# Fitting a minibinder to a Sphingobacterium DUF2911 protein

The surface this binder covers, on a DUF2911 family protein from Sphingobacterium, consists mostly of loops that display arginines, lysines, a few acidic residues and a tryptophan. Beside them lies a hydrophobic helix near the target's N-terminus.

Target sequence: MKATSILFLLTMICTLSFGQTDKSKRPSPPDSVTVTTNDGVTVEIHYSKPSLKGRQLGVDVAPAGKVWRTGANEATTFAVNKDVTIEGKKLPAGKYSLYSIPGEQQSTIIFNKSWNQWGTKYDQTQDALRVDIPNTTASTPQEQFSITVTPTGIVTLAWGEYALPFQVKADQ

The starting design is a four-helix minibinder of 72 residues: MSEIEKLMYEFLRKIGLSDYYAKNMVETMRKAKKAYRKGDIIDFKIAVQQLEDDFPNLEDIIKKLLKIYLSN

Predicted complex (target, then binder):
Amino acid sequence: MKATSILFLLTMICTLSFGQTDKSKRPSPPDSVTVTTNDGVTVEIHYSKPSLKGRQLGVDVAPAGKVWRTGANEATTFAVNKDVTIEGKKLPAGKYSLYSIPGEQQSTIIFNKSWNQWGTKYDQTQDALRVDIPNTTASTPQEQFSITVTPTGIVTLAWGEYALPFQVKADQ
Amino acid sequence: MSEIEKLMYEFLRKIGLSDYYAKNMVETMRKAKKAYRKGDIIDFKIAVQQLEDDFPNLEDIIKKLLKIYLSN
């Protein structure tokens, strides 16, 4: 296929209108959660919600052993208003991108300093923290990826039959 | 960007994608080509699925553009 073939393809479909400024019309629409925990941490997360669409989690999407952008579109962002611990490991106050490495029995959650970018632009040299979390089973299977935060500081990443909860506490 | 990548970018802008969207789509296609050239089937599939999850109503067109891009 040469430049002429590309031009022909462009001509055939140039009448399509894809005004894509409305993020709610994306295949993976945006969502956010903001919770102030009982110990005074404000957790704010913005992300996009990809759907399984018949694909197998851990194989076709979010493949085991590979870094997954933990969402879609722009990087998932995770912000805390004070120094915290994540599963007992320190994370300074600030804004991070959230990535993960799915595993069979446990998964790795990655907090990365480079957050203002498309989610496909993961740079491991900017990792601030990695924590390993046991996998759990979602109580209700999730067609769309979702993130929830409880007042007790539990953040849960859920998609399909899998849930990955991790604990955020104020660093005292 | 290569000449073919510039043509892909211009096409995406013409069909209504913003500069930011179009640049990220081309960059994801570049990741797919890199994985393809290395024979990394898993990373190739990941990049294709990222294109499908991010860009609406373009799945068939994305696959055609990627096939053309991989051939050049």
């Amino acid at each position: 296929m040469k430049a002429t073939s590309i031009l022909f393809l462009l001509t055939m479909i140039c009448t399509l209108s894809f005004g894509q400024t409305d993020k709610s019309k994306r295949p993976s629409p945006p969502d956010s959660v903001t919770v102030t925990t009982n110990d005074g941490v404000t957790v704010e997360i913005h992300y996009s919600k990809p759907s399984l669409k018949g694909r197998q989690l851990g194989v076709d999407v979010a493949p085991a052993g590979k870094v997954w952008r933990t969402g879609a579109n722009e990087a998932t962002t995770f912000a805390v208003n004070k120094d915290v611990t994540i599963e007992g490991k320190k994370l300074p106050a600030g804004k991070y991108s959230l990535y993960s490495i799915p595993g069979e029995q446990q998964s790795t959650i990655i907090f990365n300093k480079s957050w203002n970018q498309w989610g496909t632009k993961y740079d491991q040299t900017q990792d601030a923290l990695r924590v390993d979390i046991p996998n759990t089973t979602a109580s209700t299977p999730q067609e769309q990826f979702s993130i929830t935060v409880t007042p007790t500081g539990i953040v849960t990443l859920a998609w399909g039959e899998y849930a990955l909860p991790f604990q955020v506490k104020a660093d005292q | 960007m290569s000449e073919i990548e510039k043509l892909m970018y211009e096409f995406l802008r013409k069909i209504g994608l913003s500069d930011y969207y179009a640049k990220n789509m081309v960059e994801t296609m570049r990741k797919a080509k890199k994985a393809y050239r290395k024979g990394d089937i898993i990373d190739f599939k990941i990049a294709v699925q990222q294109l499908e999850d991010d860009f609406p109503n373009l799945e068939d067109i994305i696959k055609k553009l990627l096939k053309i891009y991989l051939s050049n």

Every structure and every verdict on binding here comes from computation, not from experiment. Each trial mutates the baseline, meaning the best binder so far, and is compared with it.

## Trial 1

Binder Pro56 rests on target Pro27, Leu65 grazes target Leu9, and Ile68 lies against target Met1 and Ile6. Do P56Y, L65Y and I68W together help or hurt?

They hurt predicted binding badly, leaving no reliable placement on the target. Three new aromatic rings may crowd the interface, but none can be blamed individually. The starting design remains the baseline.

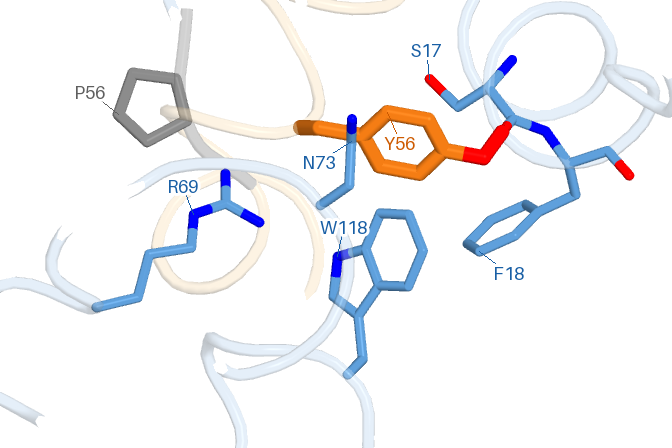
P56Y with target Phe18, Arg69 and Trp118, the old binder overlaid on the new pose; the old side chain is gray, the new one orange and the target's residues blue. Throughout, dashed lines are the polar contacts of just the one model drawn; some don't hold up in repeat predictions, and the text doesn't count them.

## Trial 2

Binder Ile4 touches target Ile6, and Gln49 hydrogen-bonds to the backbone of target Asp60. Binder Asp53 forms a salt bridge with target Arg55, and its backbone bonds to target Ser28. Can you say whether the binder attaches better after I4Y, Q49E and D53Y?

No, it is predicted to attach far less well, and its position is uncertain. Removing a salt bridge and placing an acid beside target Asp60 are both plausible costs.

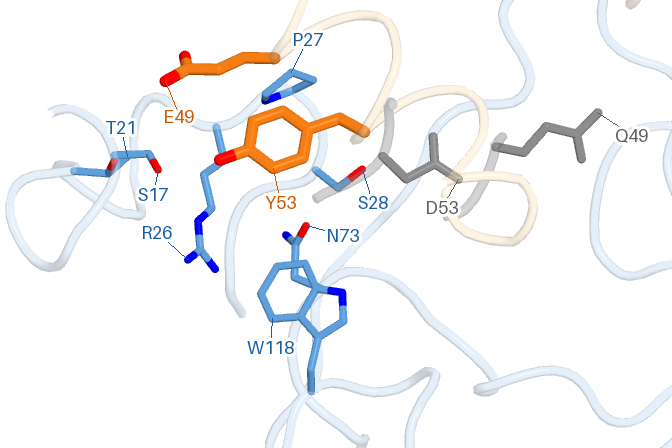
D53Y and Q49E, with target Arg26, Pro27, Ser28, Asn73 and Trp118.

## Trial 3

Binder Tyr21 lies against target Arg26 and Trp118, Glu27 pairs with target Lys121, and Phe55 brushes target Pro27 and Trp118. Is binding enhanced by Y21F, E27G and F55W?

No, predicted binding is diminished, and the new contacts cannot be trusted. Glycine gives up a charge pair and may loosen the helix, though either aromatic swap could also contribute.

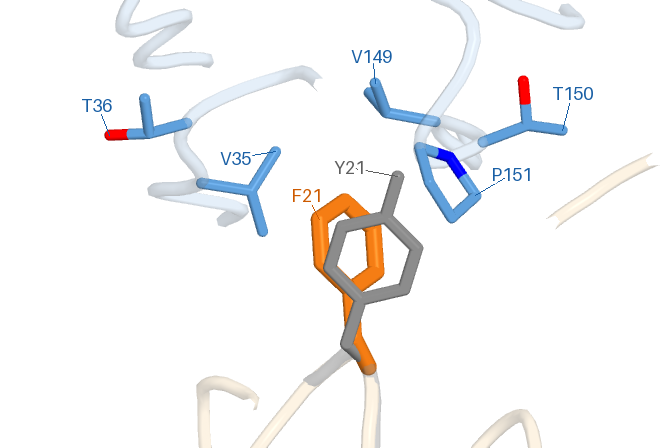
Y21F with target Val35, Val149 and Pro151, the old binder overlaid on the new pose.

## Trial 4

Asn24, in the binder's second helix, sits against target Trp118. Does N24G reduce binding?

No, predicted binding holds about level, and the baseline stays. Gly24 only skims target Trp118 and Thr120, and the binder shifts. It loses hydrogen bonds from Tyr20, Lys31 and Asp53 but gains other contacts, including a hydrogen bond from its Thr28 to target Thr120. These changes may roughly cancel.

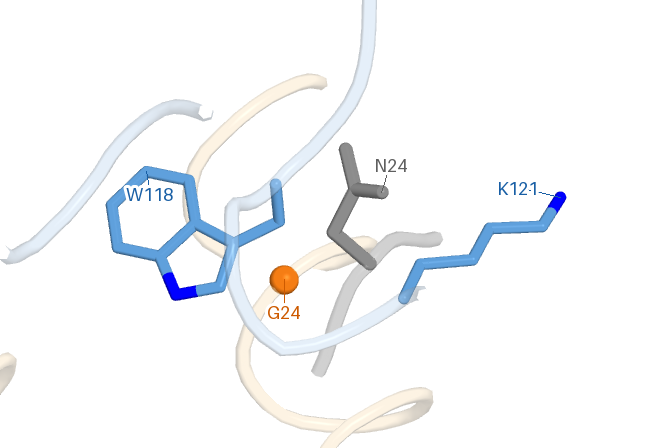
N24G with target Trp118 and Lys121.

## Trial 5

Asp43, in the binder's third helix, forms a salt bridge with target Lys66. Is the D43S variant a stronger binder than the baseline?

No, it is predicted to be much weaker, with no convincing bound arrangement. Serine is polar but uncharged, which suggests that the charge pair matters.

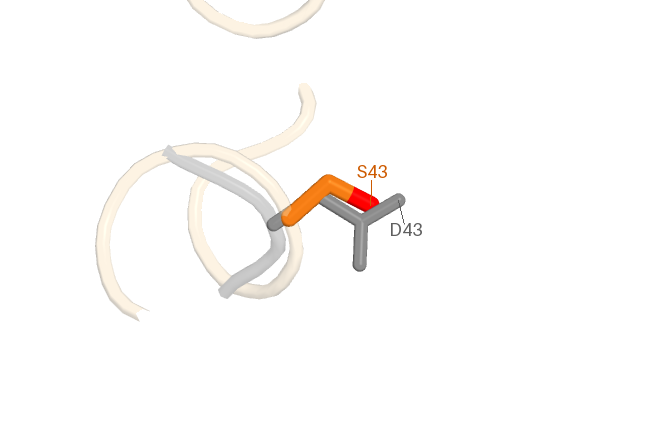
D43S, with the old binder overlaid on the new pose.

## Trial 6

Glu59, in the binder's fourth helix, has no consistent contact with the target. Does E59T help or hurt?

It hurts predicted binding and leaves the pose in doubt. The contacts do not explain this, although threonine's branched side chain generally suits a helix less well than glutamate does.

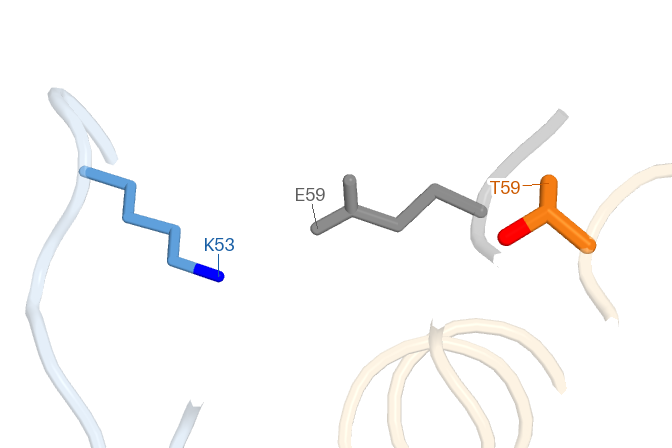
E59T with target Lys53.

## Trial 7

Binder Asp43 pairs with target Lys66, and alanine is a small residue that favors helices. Would you say the binder attaches better after D43A?

No, it is expected to attach far less well, and no dependable pose emerges. Alanine and serine differ in polarity and helix preference yet fare alike, pointing to the lost salt bridge.

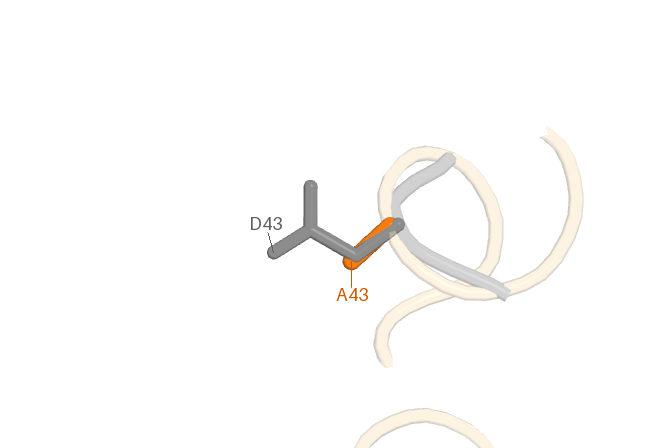
D43A, with the old binder overlaid on the new pose.

## Trial 8

Binder Tyr21 touches target Arg26 and Trp118, Asn24 touches the same tryptophan, and Gln49 bonds to the backbone of target Asp60. Do Y21R, N24E and Q49L enhance binding?

No, modelled binding is greatly diminished, and the interface is unresolved. The new arginine may repel target Arg26, but this trial cannot separate the three mutations.

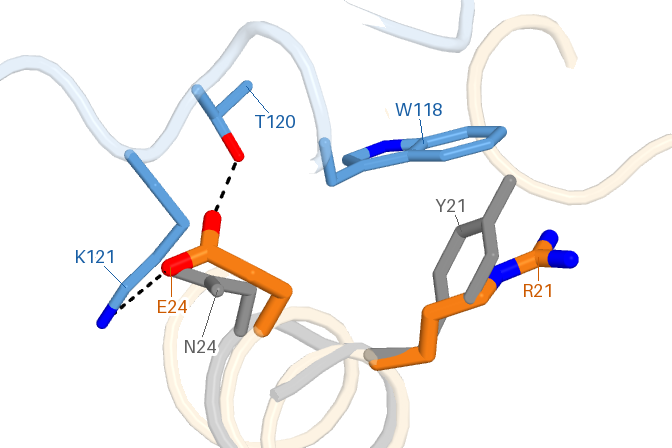
Y21R and N24E with target Trp118, Thr120 and Lys121, the old binder overlaid on the new pose.

## Trial 9

Binder Phe11 nestles against target Leu10 and Ile13, Asn24 meets target Trp118, and Glu52 grazes target Pro27, Lys53 and Arg55. Do F11Y, N24F and E52Q reduce binding?

Yes, they sharply reduce predicted binding, leaving no trustworthy placement. Possible causes include a hydroxyl on a greasy patch, extra bulk beside the tryptophan and a lost negative charge near basic residues.

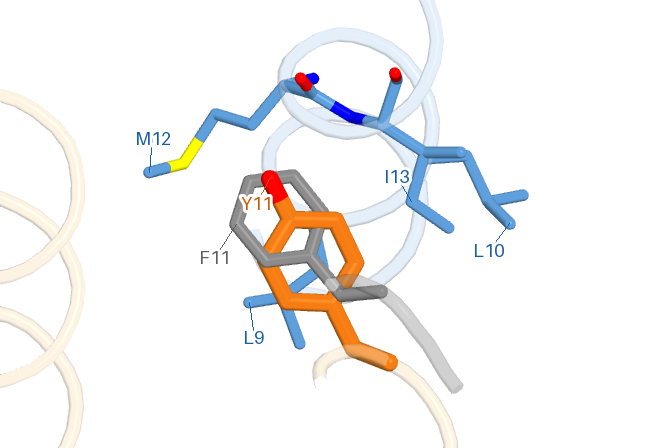
F11Y with target Leu9, Leu10, Met12 and Ile13.

## Trial 10

Binder Phe11 contacts target Leu10 and Ile13, Tyr21 contacts target Arg26 and Trp118, and Asp43 pairs with target Lys66. Is the variant with F11Y, Y21R and D43E stronger than the baseline?

No, it is computed to be far weaker, with an uncertain pose. D43E keeps the charge while lengthening the side chain, but with two other mutations present we cannot tell whether that length matters.

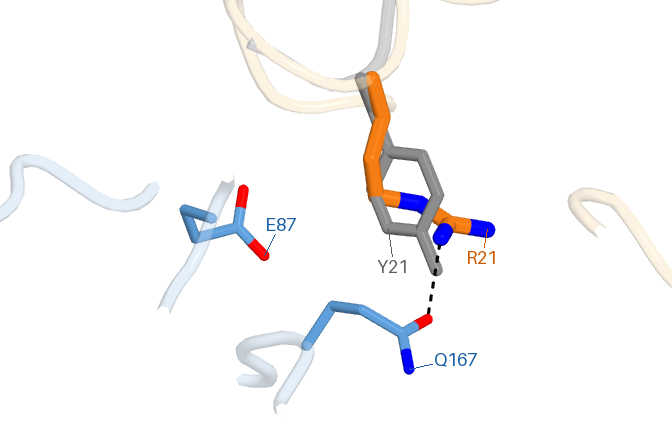
Y21R with target Glu87 and Gln167, the old binder overlaid on the new pose.

## Trial 11

Tyr21, in the binder's second helix, lays its ring against target Arg26 and Trp118. Does Y21E help or hurt?

It helps predicted binding greatly, and this variant becomes the baseline. Binder Glu21 forms a salt bridge with target Arg26 while still touching Trp118. Elsewhere, binder Glu52 gains a salt bridge with target Arg55, Asp53 meets target Pro50, and Asp54 adds a backbone hydrogen bond to target Asn73. Matching the charge of target Arg26 probably helps seat the binder, which also fits the poor results of both combinations containing Y21R.

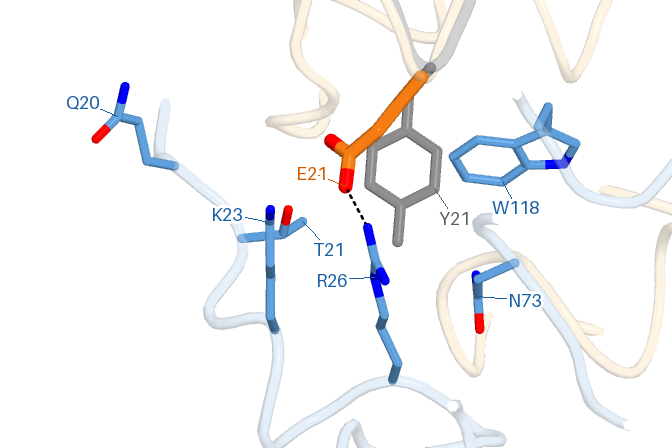
Y21E with target Lys23, Arg26, Asn73 and Trp118.

## Trial 12

Binder Asn24 rests against target Trp118. Can you tell whether the binder attaches better after N24W?

No, it is predicted to attach far less well, and it has no clear placement. Space may be tight here: glycine is tolerated in the starting design, whereas tryptophan alone and phenylalanine in combination fare badly.

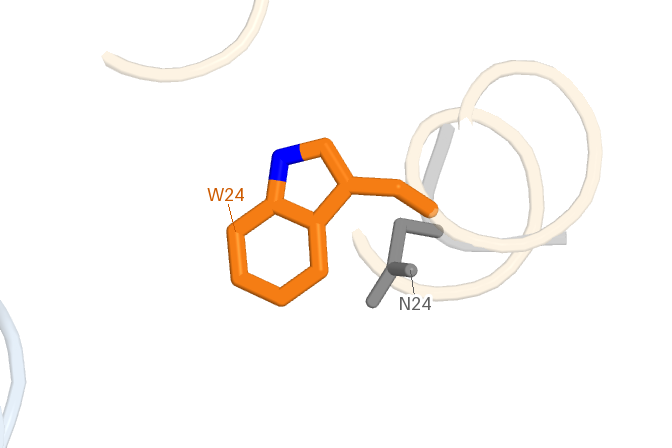
N24W, with the old binder overlaid on the new pose.

## Trial 13

Phe55, in a binder loop, makes only glancing contact with target Pro27 and Trp118. Is binding enhanced by F55H?

No, computed binding is severely diminished, and the pose is unreliable. Such light contacts do not explain the loss. Perhaps the hydrophobic ring supports the binder's own loop in a way that polar histidine cannot.

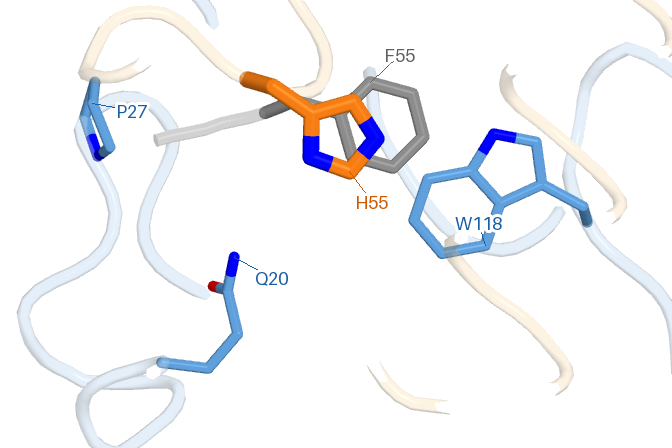
F55H with target Gln20, Pro27 and Trp118.

## Trial 14

In the current baseline, Ile4 of the binder's first helix lies against target Met1 and Leu9. Does I4E reduce binding?

Yes, predicted binding falls steeply, with no well-defined complex. A charged side chain probably suits these hydrophobic neighbors poorly.

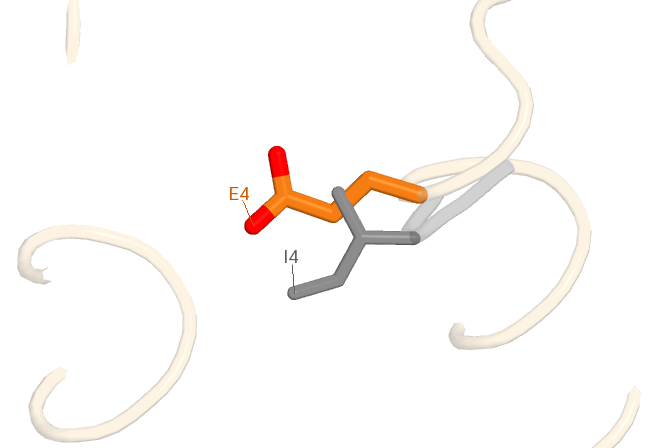
I4E, with the old binder overlaid on the new pose.

## Trial 15

Binder Leu7 touches target Met1 and Leu9. In the binder's third helix, Gln49 bonds to the backbone of target Asp60 and touches Val61, while Gln50 leans on target Arg69 and Thr120. Is the variant with L7E, Q49V and Q50N stronger than the baseline?

Yes, it is predicted to be stronger, and all three mutations join Y21E in the baseline. Binder Asn50 keeps both neighbors and adds side-chain and backbone hydrogen bonds to target Arg69. Val49 stays against target Val61, and Glu7 only brushes target Ala3 and Ile6. Packing also shifts along the target's N-terminal segment, with binder Phe11 and Ile61 gaining contacts as Ile68 and Asn72 lose some. The new hydrogen bonds may contribute, but no variant isolates Q50N.

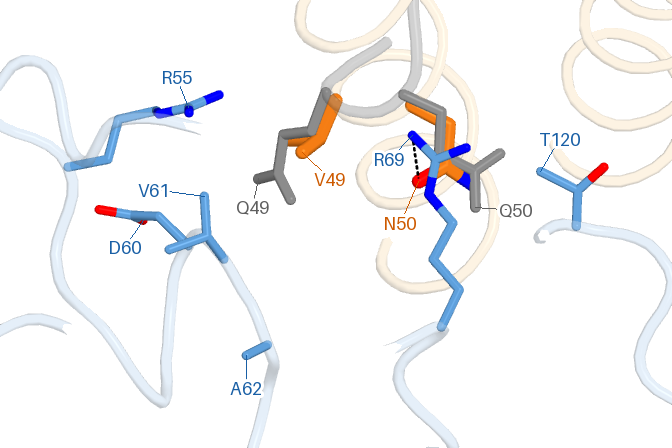
Q49V and Q50N with target Asp60, Val61, Arg69 and Thr120.

## Trial 16

Tyr20, in the binder's second helix, lies against target Gln117 and Trp118 and hydrogen-bonds to the latter's backbone. Does Y20E help or hurt?

It helps predicted binding and is kept. Binder Glu20 still touches target Trp118, but it loses the hydrogen bond and sits near the like-charged target Glu74, so its own contacts do not explain the gain. The benefit may come from a shift in pose: binder Lys45 now meets target Asp60, and Asn57 meets target Pro27. In exchange, binder Ile61 leaves target Ile13, and Glu59 gives up a salt bridge it has by now acquired with target Lys53.

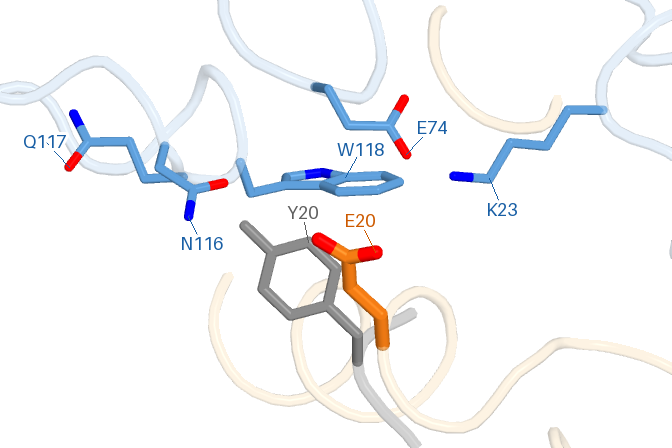
Y20E with target Lys23, Glu74, Gln117 and Trp118.

## What this target wants from a binder

The best design overall carries L7E, Y20E, Y21E, Q49V and Q50N. It is predicted to bind far better than the starting design, and its interface is modelled with confidence.

Final sequence: MSEIEKEMYEFLRKIGLSDEEAKNMVETMRKAKKAYRKGDIIDFKIAVVNLEDDFPNLEDIIKKLLKIYLSN

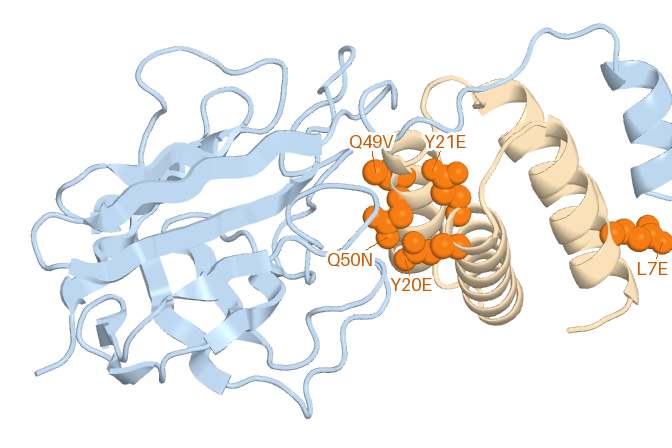
The whole final complex, with the target pale blue, the binder pale orange and the side chains that differ from the start as orange spheres.

The predictions favor acidic side chains facing the target's basic loop residues. The clearest cases are binder Glu21 opposite target Arg26 and Asp43 opposite target Lys66, both supported by single mutations. Binder Glu27, Asp53 and Asp54 extend the pattern to target Lys121, Arg55 and Arg69, respectively, though none is tested alone. Glutamate is also favored over tyrosine at binder position 20, for less clear reasons.

Binder Val49 offers a compact hydrophobic contact to target Val61, and Asn50 offers hydrogen bonds to target Arg69, but they are supported only as a set with Glu7. Binder Phe11 covers target Leu10, while Ile15, Leu58 and Ile61 gather around target Phe18, suggesting that these positions should stay hydrophobic.

On the binder, the predictions disfavor neutralizing Asp43, putting a large ring at position 24, and replacing Ile4 with an acid. They also favor keeping Phe55 and Glu59, which shows that a residue with little target contact is not necessarily free to change.